Designing a minibinder against a Gordonia antitoxin domain protein

The site posed a mixed chemical problem: a binder had to cover nonpolar groups while accommodating the acidic side chains and exposed backbone beside them. This surface of helices and loops belonged to the Antitoxin Xre/MbcA/ParS-like toxin-binding domain-containing protein from Gordonia. All structures and effects described here were predicted by computation, not measured.

Target sequence: MTANLRTLFGAKLLAYVVGAKSTRTAQSWIDGTATLDSATRHRLELAYQIVVLASRRDSIQTVQAWFQGMNPMLGDRSPARVLRECELGSVDANQLIAAANEFGSSG

Starting minibinder, 89 residues: GEEEEEEEEARKFLRARRAIRRFRALLRLARDRKVGAEAEERLRGVIEDLEEFVAYYEEEGMEDEILYARARVLLKQARRLLRELEAEQ

In silico complex, binder last:
């Protein structure tokens, strides 16, 4: 989960998604040097699932562009915004998973 | 020669940027349910332009370019929109 997420998102996007105040704070959670609360851990796990689904057919640069661009399946919100803002287990979270699966399974 | 290849690349680049703008407009029409036969035909044109651009960049090993990444994302989105329009017939 740790090195792969930082590589796939970059430090700034990863910090944004998990709601960290700085890239140093986000890194300390991933490194295990700071206590990670349950909600943040679940959001990181969701982030990992989304990246795994989205990256099946495309390069990291393409997946990063997908994360940051408007997505019609998400009401024109970016996947990164939905991932950061959604309530875990909600309709929005399920729609994000569906959008990632669609992106990763299409040619 | 080299000048001809540069001119062709520039034309594909401009067509890809135009296709990106056209797709965004088509998404607005689809959301407002103003899509008809003319809009669907334009969507197919957008898809053809994006496919040509993407194929050229893949052939030339230029997949690390930011415009390639954007075009690839939009191509998938355009193809999904077309499938949705065809399913509603």
């Amino acid at each position: 989960m740790t090195a792969n997420l930082r590589t796939l998102f970059g430090a700034k996007l990863l910090a944004y998604v998990v709601g960290a105040k700085s890239t140093r704070t986000a890194q300390s959670w991933i490194d295990g040097t700071a206590t990670l609360d349950s909600a943040t851990r679940h959001r990181l796990e969701l982030a990992y699932q989304i990246v795994v689904l989205a990256s099946r057919r495309d390069s990291i640069q393409t997946v990063q562009a997908w994360f940051q661009g408007m997505n019609p399946m998400l009401g024109d919100r970016s996947p990164a915004r939905v991932l950061r803002e959604c309530e875990l287990g909600s309709v929005d979270a399920n729609q994000l998973i569906a959008a990632a699966n669609e992106f990763g399974s299409s040619g | 020669g080299e000048e001809e290849e540069e001119e062709e690349e520039a034309r594909k680049f401009l067509r890809a940027r135009r296709a990106i703008r056209r797709f965004r407009a088509l998404l607005r029409l689809a959301r407002d349910r103003k899509v008809g036969a003319e809009a669907e035909e334009r969507l197919r044109g957008v898809i053809e332009d994006l496919e040509e651009f993407v194929a050229y960049y893949e052939e030339e090993g230029m997949e690390d370019e930011i415009l390639y990444a954007r075009a690839r994302v939009l191509l998938k989105q355009a193809r999904r929109l077309l499938r949705e329009l065809e399913a509603e017939q």

Helix 3 of the binder supplied most of the starting interface, with Leu27 and Arg31 reaching in from helix 1. Each trial changed the best design so far, initially the starting design, and was compared with it.

Trial 1. The pair p.Arg31Tyr/p.Val73Trp was expected to hurt greatly. Binder Arg31 had formed a salt bridge with target Asp76, and binder Val73 had nestled against target Ala65, Trp66 and Phe103. The variant could not be placed reliably. Lost charge pairing or crowding by the indole could each have been responsible.

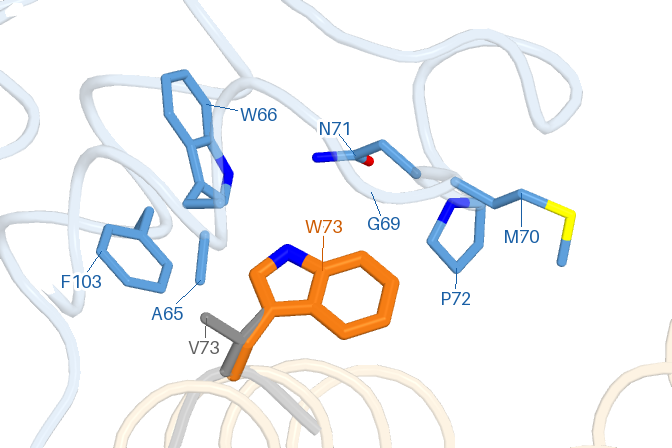
The p.Val73Trp change is overlaid on the earlier pose near target Ala65, Trp66 and Phe103, with the old side chain gray, the new one orange and target residues blue. Only one of the repeated predictions is pictured each time, with dashes for its possible hydrogen bonds; some don't hold up in repeat predictions, and the text doesn't count them.

Trial 2. In helix 3, p.Tyr68Trp/p.Arg72Gln was expected to hurt. Binder Tyr68 had only grazed target Thr62, whereas binder Arg72 had rested on it and paired with target Asp58. The new arrangement was uncertain. Neutral glutamine could not have kept the salt bridge, though the tryptophan may also have mattered.

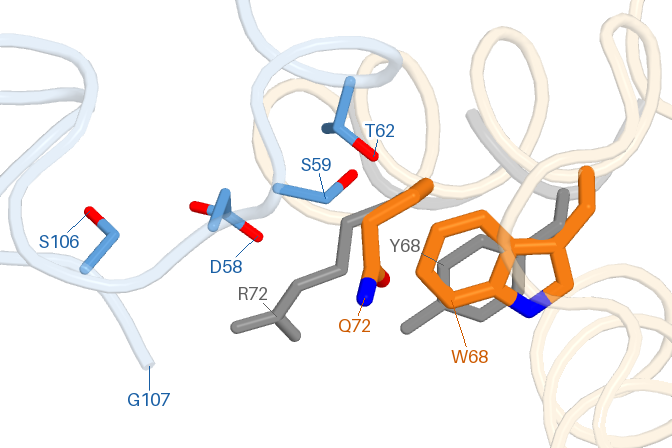
The p.Tyr68Trp/p.Arg72Gln changes appear near target Asp58 and Thr62.

Trial 3. Little difference was expected from p.Gln77Tyr in helix 3. The glutamine had touched target Pro72 and hydrogen-bonded to the backbone of target Met70. Tyrosine lay against target Trp66, Asn71 and Pro72 and hydrogen-bonded to Asn71, but binder Ala69 lost contact with target Thr62. Gains and losses may have cancelled, and the change was not kept.

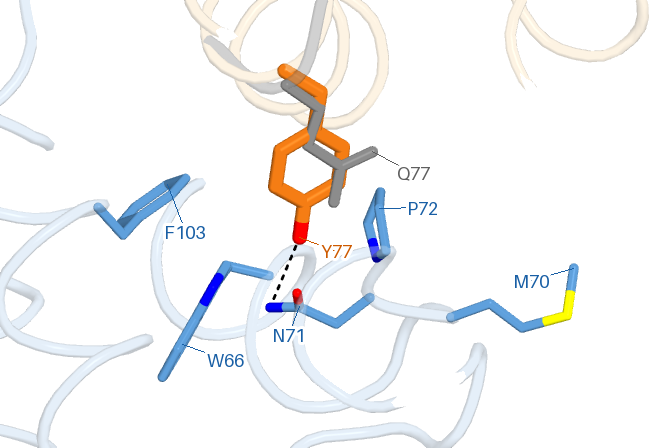
The p.Gln77Tyr change appears with target Trp66, Met70, Asn71 and Pro72.

Trial 4. The change p.Val73Thr was expected to hurt, and it left no dependable model of the complex. Threonine preserved valine's branched shape but swapped a methyl for a hydroxyl. This suggested that the patch formed by target Ala65, Trp66 and Phe103 preferred a nonpolar partner.

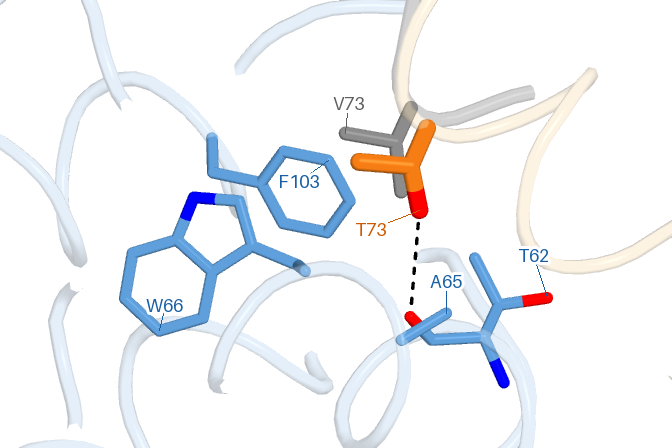
Target Thr62, Ala65, Trp66 and Phe103 are drawn around p.Val73Thr.

Trial 5. At the same position, p.Val73Met was expected to hurt severely. Valine's contacts with target Ala65, Trp66 and Phe103 gave way to an unresolved binding mode. Methionine was nonpolar but longer and more flexible, so shape apparently mattered too.

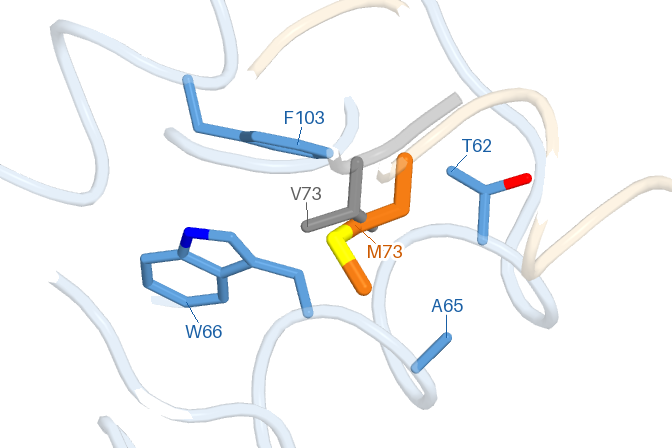
The p.Val73Met change is shown beside target Ala65, Trp66 and Phe103.

Trial 6. In helix 1, p.Leu27Val was expected neither to help nor to hurt. Leucine had leaned on target Pro72, while the shorter valine made no lasting contact. Binder Gln77 also lost its hydrogen bond to the backbone of target Met70. Neither interaction seemed essential, but leucine was retained.

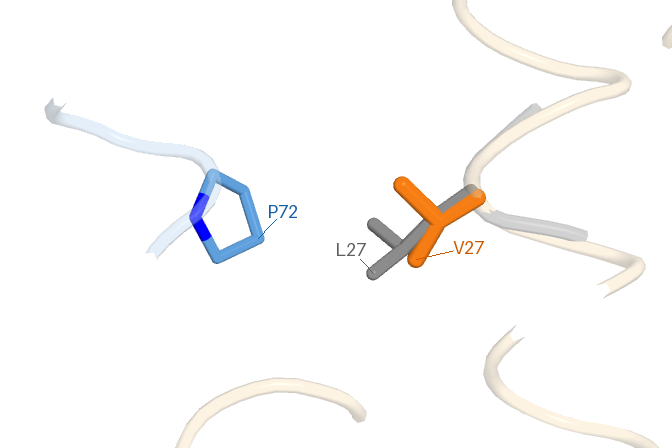
The p.Leu27Val change is shown with target Pro72.

Trial 7. The charge reversal p.Lys76Glu in helix 3 was expected to hurt badly. Lysine had formed a salt bridge with target Asp58, hydrogen-bonded to the backbone of target Phe103 and Ser106, and touched target Phe103 and Gly107. No trustworthy pose emerged for the variant. Glutamate probably repelled the aspartate and could not donate those hydrogen bonds.

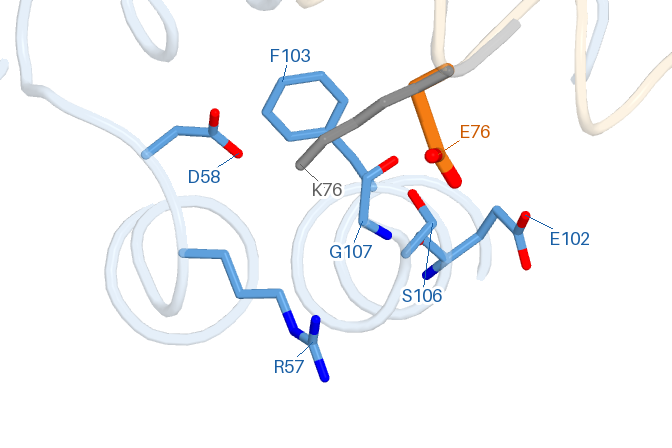
The p.Lys76Glu change is overlaid on the earlier pose near target Asp58, Phe103, Ser106 and Gly107.

Trial 8. The aromatic replacement p.Arg72Tyr was expected to hurt greatly. Arginine had lain along target Asp58 and Thr62 and paired with the aspartate's charge. With tyrosine the binder's placement was unclear, plausibly because a rigid, neutral ring offered neither the charge nor the flexible reach.

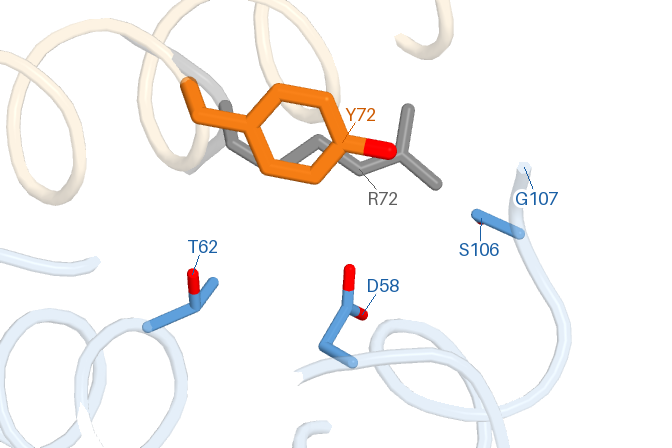
Target Asp58 and Thr62 are drawn beside p.Arg72Tyr.

Trial 9. Further along helix 3, p.Arg80Trp was expected to help. Arginine had contacted target Met73 and formed a salt bridge with target Glu102. Tryptophan gave up the bridge but still touched both residues and also reached target Pro72. Covering this largely nonpolar loop surface with a broad ring apparently outweighed the lost charge pair. The change was carried forward.

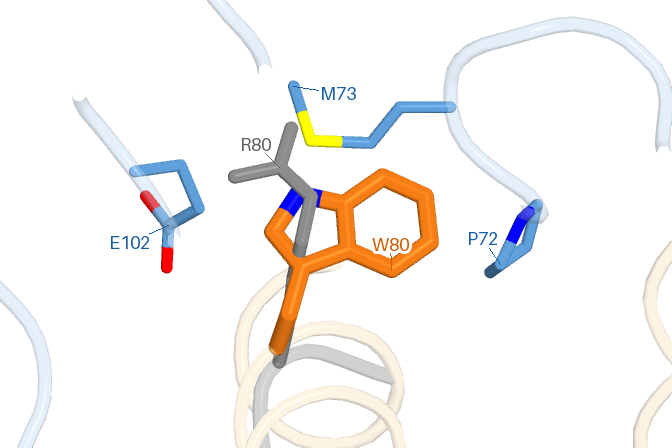
The p.Arg80Trp change appears with target Pro72, Met73 and Glu102.

Trial 10. Made in the design carrying Trp80, p.Val73Glu was expected to hurt. Glutamate kept valine's contacts with target Ala65, Trp66 and Phe103, probably at the cost of partly burying a charge. Binder Leu27 gained contact with target Met70, but binder Gln77 and Arg79 lost their hydrogen bonds to the target backbone at Met70 and Gly107, respectively.

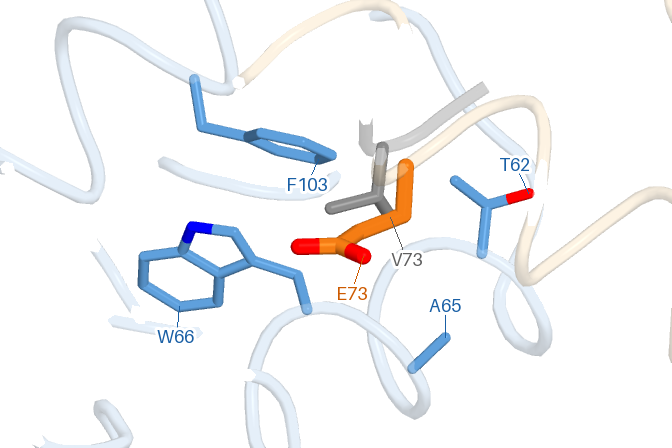
The p.Val73Glu change is shown among target Ala65, Trp66 and Phe103.

Trial 11. Shortening a side chain through p.Arg72Ser was expected to hurt. In the best design so far, arginine had engaged target Asp58 and Thr62 and also hydrogen-bonded to the backbone of target Gly107. Serine merely brushed the threonine, so the missing salt bridge, hydrogen bond and packing were the likely cause.

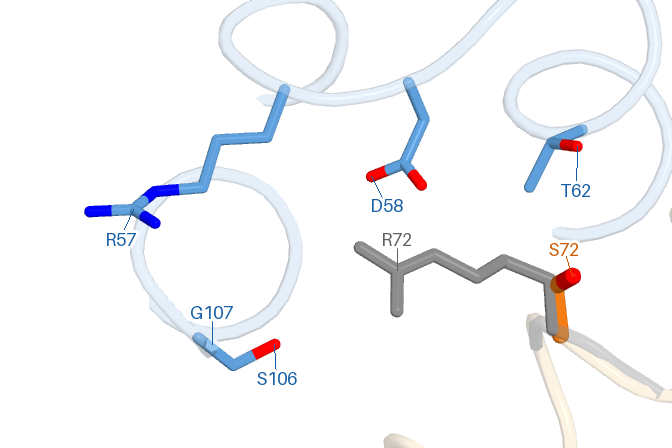
Target Asp58, Thr62 and Gly107 are drawn around p.Arg72Ser.

Trial 12. The change p.Val73Phe was expected to hurt severely. The ring still met target Ala65 and Trp66, but it touched target Gly69 in place of Phe103. It seemed too large to settle where valine had sat.

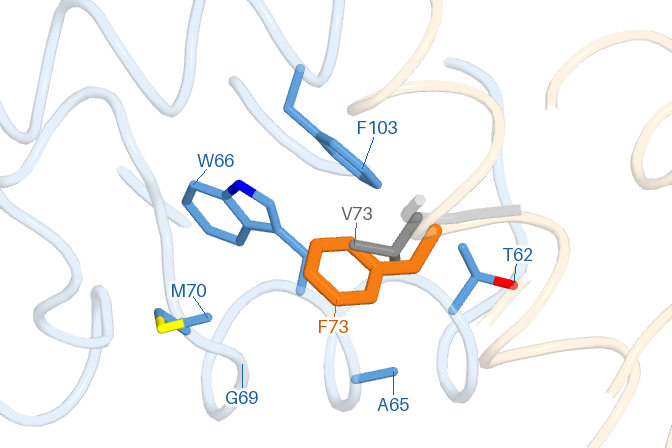
The p.Val73Phe change appears near target Ala65, Trp66, Gly69 and Phe103.

Trial 13. Together, p.Arg72Gln/p.Lys76Ala were expected to hurt greatly. Both original side chains had formed salt bridges with target Asp58 and hydrogen bonds to backbone near the target's C-terminus. Without them, the model gave no reliable arrangement. This polar cluster appeared important, although the trial did not separate the two changes.

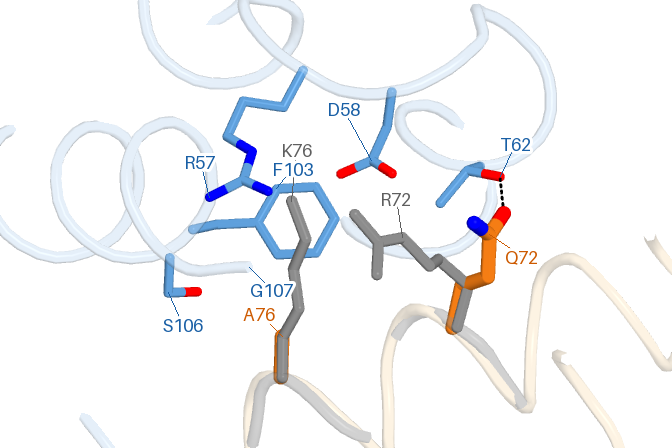
The p.Arg72Gln/p.Lys76Ala changes appear with target Asp58, Phe103, Ser106 and Gly107.

Trial 14. The helix 3 pair p.Ala69Arg/p.Val73Leu was expected to hurt badly. Alanine had sat against target Thr62, and valine against target Ala65, Trp66 and Phe103. The new contacts could not be established. Either larger side chain might have crowded the closely fitting helices.

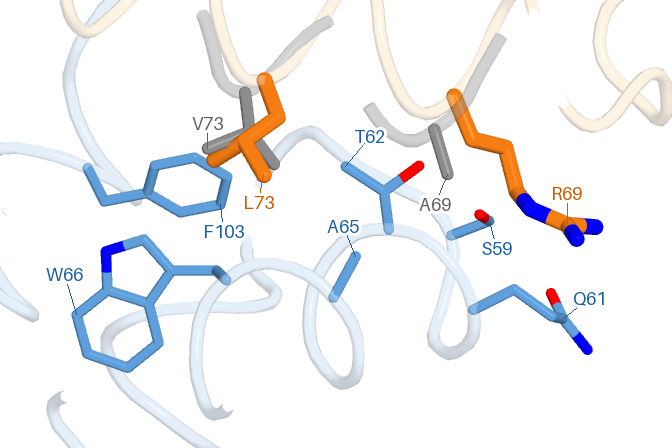
Target Thr62, Ala65, Trp66 and Phe103 are drawn with p.Ala69Arg/p.Val73Leu.

Trial 15. In a binder loop, p.Glu63Arg/p.Asp64Phe was expected to have little effect. The glutamate had skimmed target Gln61, and the aspartate had made a backbone hydrogen bond with it. Afterwards, arginine lightly touched target Ser59, and phenylalanine grazed target Ser59 and Gln61. The loop seemed peripheral, and neither change was kept.

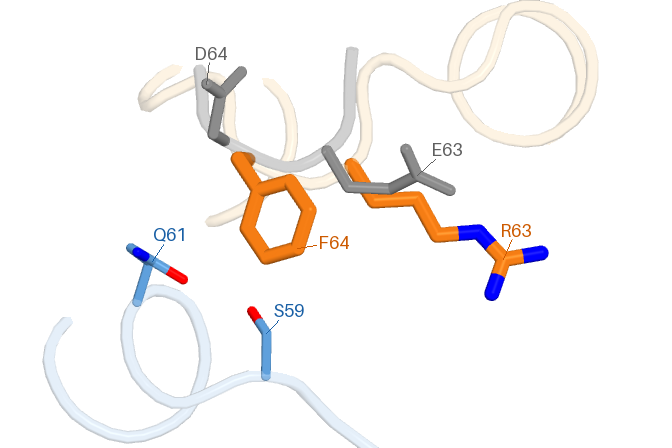
The p.Glu63Arg/p.Asp64Phe changes are shown near target Ser59 and Gln61.

Trial 16. Removing one methylene through p.Gln77Asn was expected to help. Asparagine stayed against target Pro72 but lacked glutamine's hydrogen bond to the backbone of target Met70. Meanwhile, binder Leu27 gained contact with target Met70, and binder Val73 with target Thr62. The shorter amide may have let its neighbours settle closer. Asn77 joined Trp80 in the best design so far.

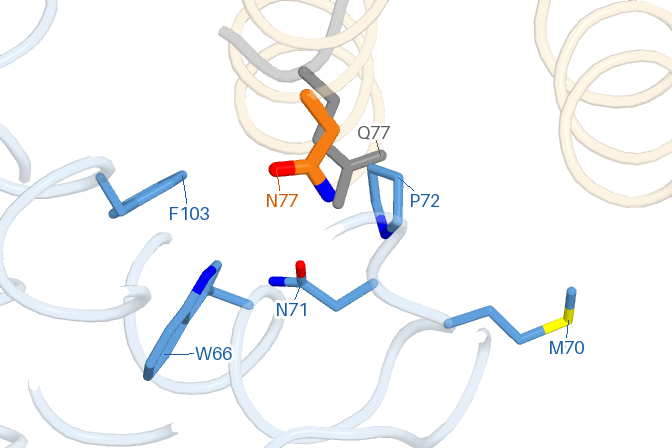
The p.Gln77Asn change appears beside target Met70, Asn71 and Pro72.

Trial 17. No real shift was expected from p.Gly1His/p.Arg72Lys. The binder's first residue made no persistent target contact in either form. Lysine kept the salt bridge to target Asp58 and the contact with target Thr62, but lost the hydrogen bond to target Gly107. A long, positive side chain appeared sufficient here. The pair was not carried forward.

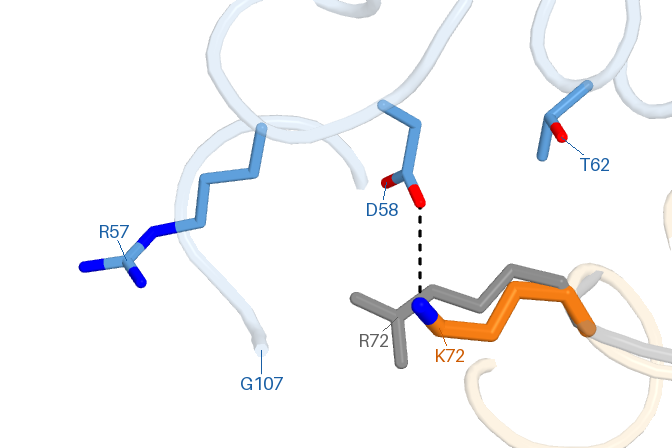
Target Asp58, Thr62 and Gly107 are drawn beside p.Arg72Lys.

Trial 18. The combination p.Leu27Ser/p.Glu60Tyr was expected to help. Serine traded leucine's packing against target Met70 and Pro72 for a hydrogen bond to target Asp76. Binder Phe23 gained contact with target Pro72, while binder Asp64 lost its backbone hydrogen bond with target Gln61. Binder position 60, in helix 2, had no stable target contact before or after, so contacts could not explain any part it played. Both changes were kept, with their separate contributions unknown.

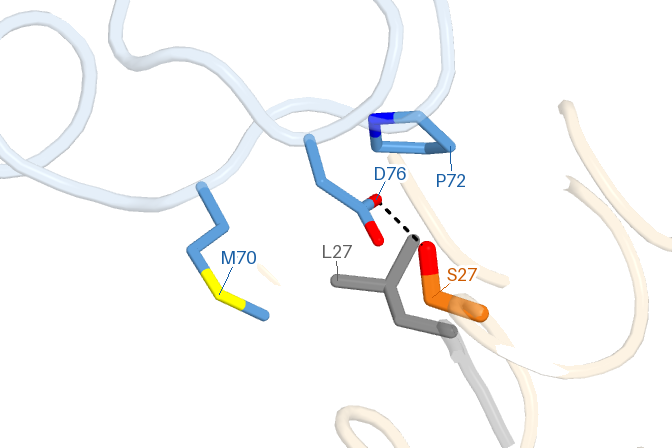
The p.Leu27Ser change is shown with target Met70, Pro72 and Asp76.

Trial 19. In helix 3, p.Arg70Phe/p.Arg79Ala was expected to hurt. The arginines had made only glancing contact with target Ala65 and Gly107, respectively. Phenylalanine sat more fully against target Ala65, and the new alanine did not engage the target. These small differences did not explain the result, and the pair was dropped.

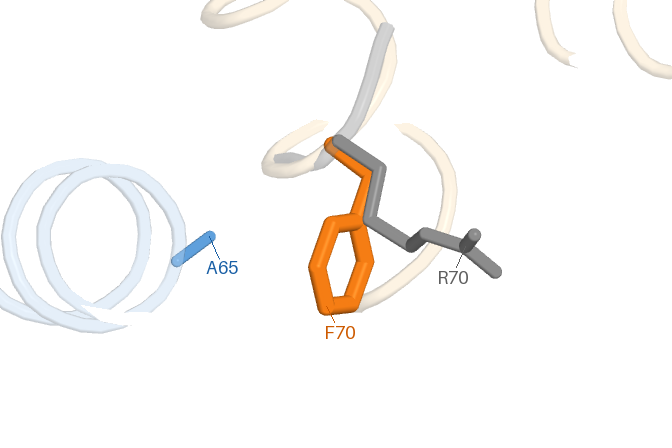
The p.Arg70Phe change appears beside target Ala65.

The best design overall came from trial 18 and carried p.Leu27Ser/p.Glu60Tyr/p.Gln77Asn/p.Arg80Trp. Together these changes were expected to help greatly relative to the start, and the interface was predicted with confidence.

Final sequence: GEEEEEEEEARKFLRARRAIRRFRALSRLARDRKVGAEAEERLRGVIEDLEEFVAYYEEYGMEDEILYARARVLLKNARWLLRELEAEQ

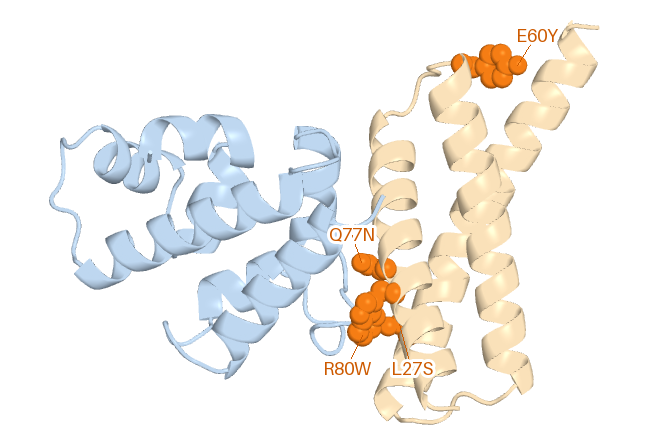
The whole final complex is shown with the target pale blue, the binder pale orange and the side chains that differ from the start as orange spheres.

The predictions favored an interface carried by binder helix 3, with compact, nonpolar Val73 against target Thr62, Ala65, Trp66 and Phe103. Nearby, small binder Ala69 fitted against target Gln61 and Thr62. Long, positive side chains were preferred at binder positions 72 and 76, where they paired with target Asp58 and could reach the backbone near the target's C-terminus.

Against the target loop around Pro72 and Met73, the predictions favored a broad aromatic ring at binder position 80 and a short amide at 77. Binder Ser27, facing target Asp76, was supported only in combination with binder Tyr60. Binder Phe23 and Arg24 touched target Pro72 and Met70, and binder Arg31 and Arg83 formed salt bridges with target Asp76 and Glu102, though none of these was tested alone. The clearest things to avoid in the binder were added bulk or polarity at 73, loss of the long, positive side chain at 72, and negative charge at 76.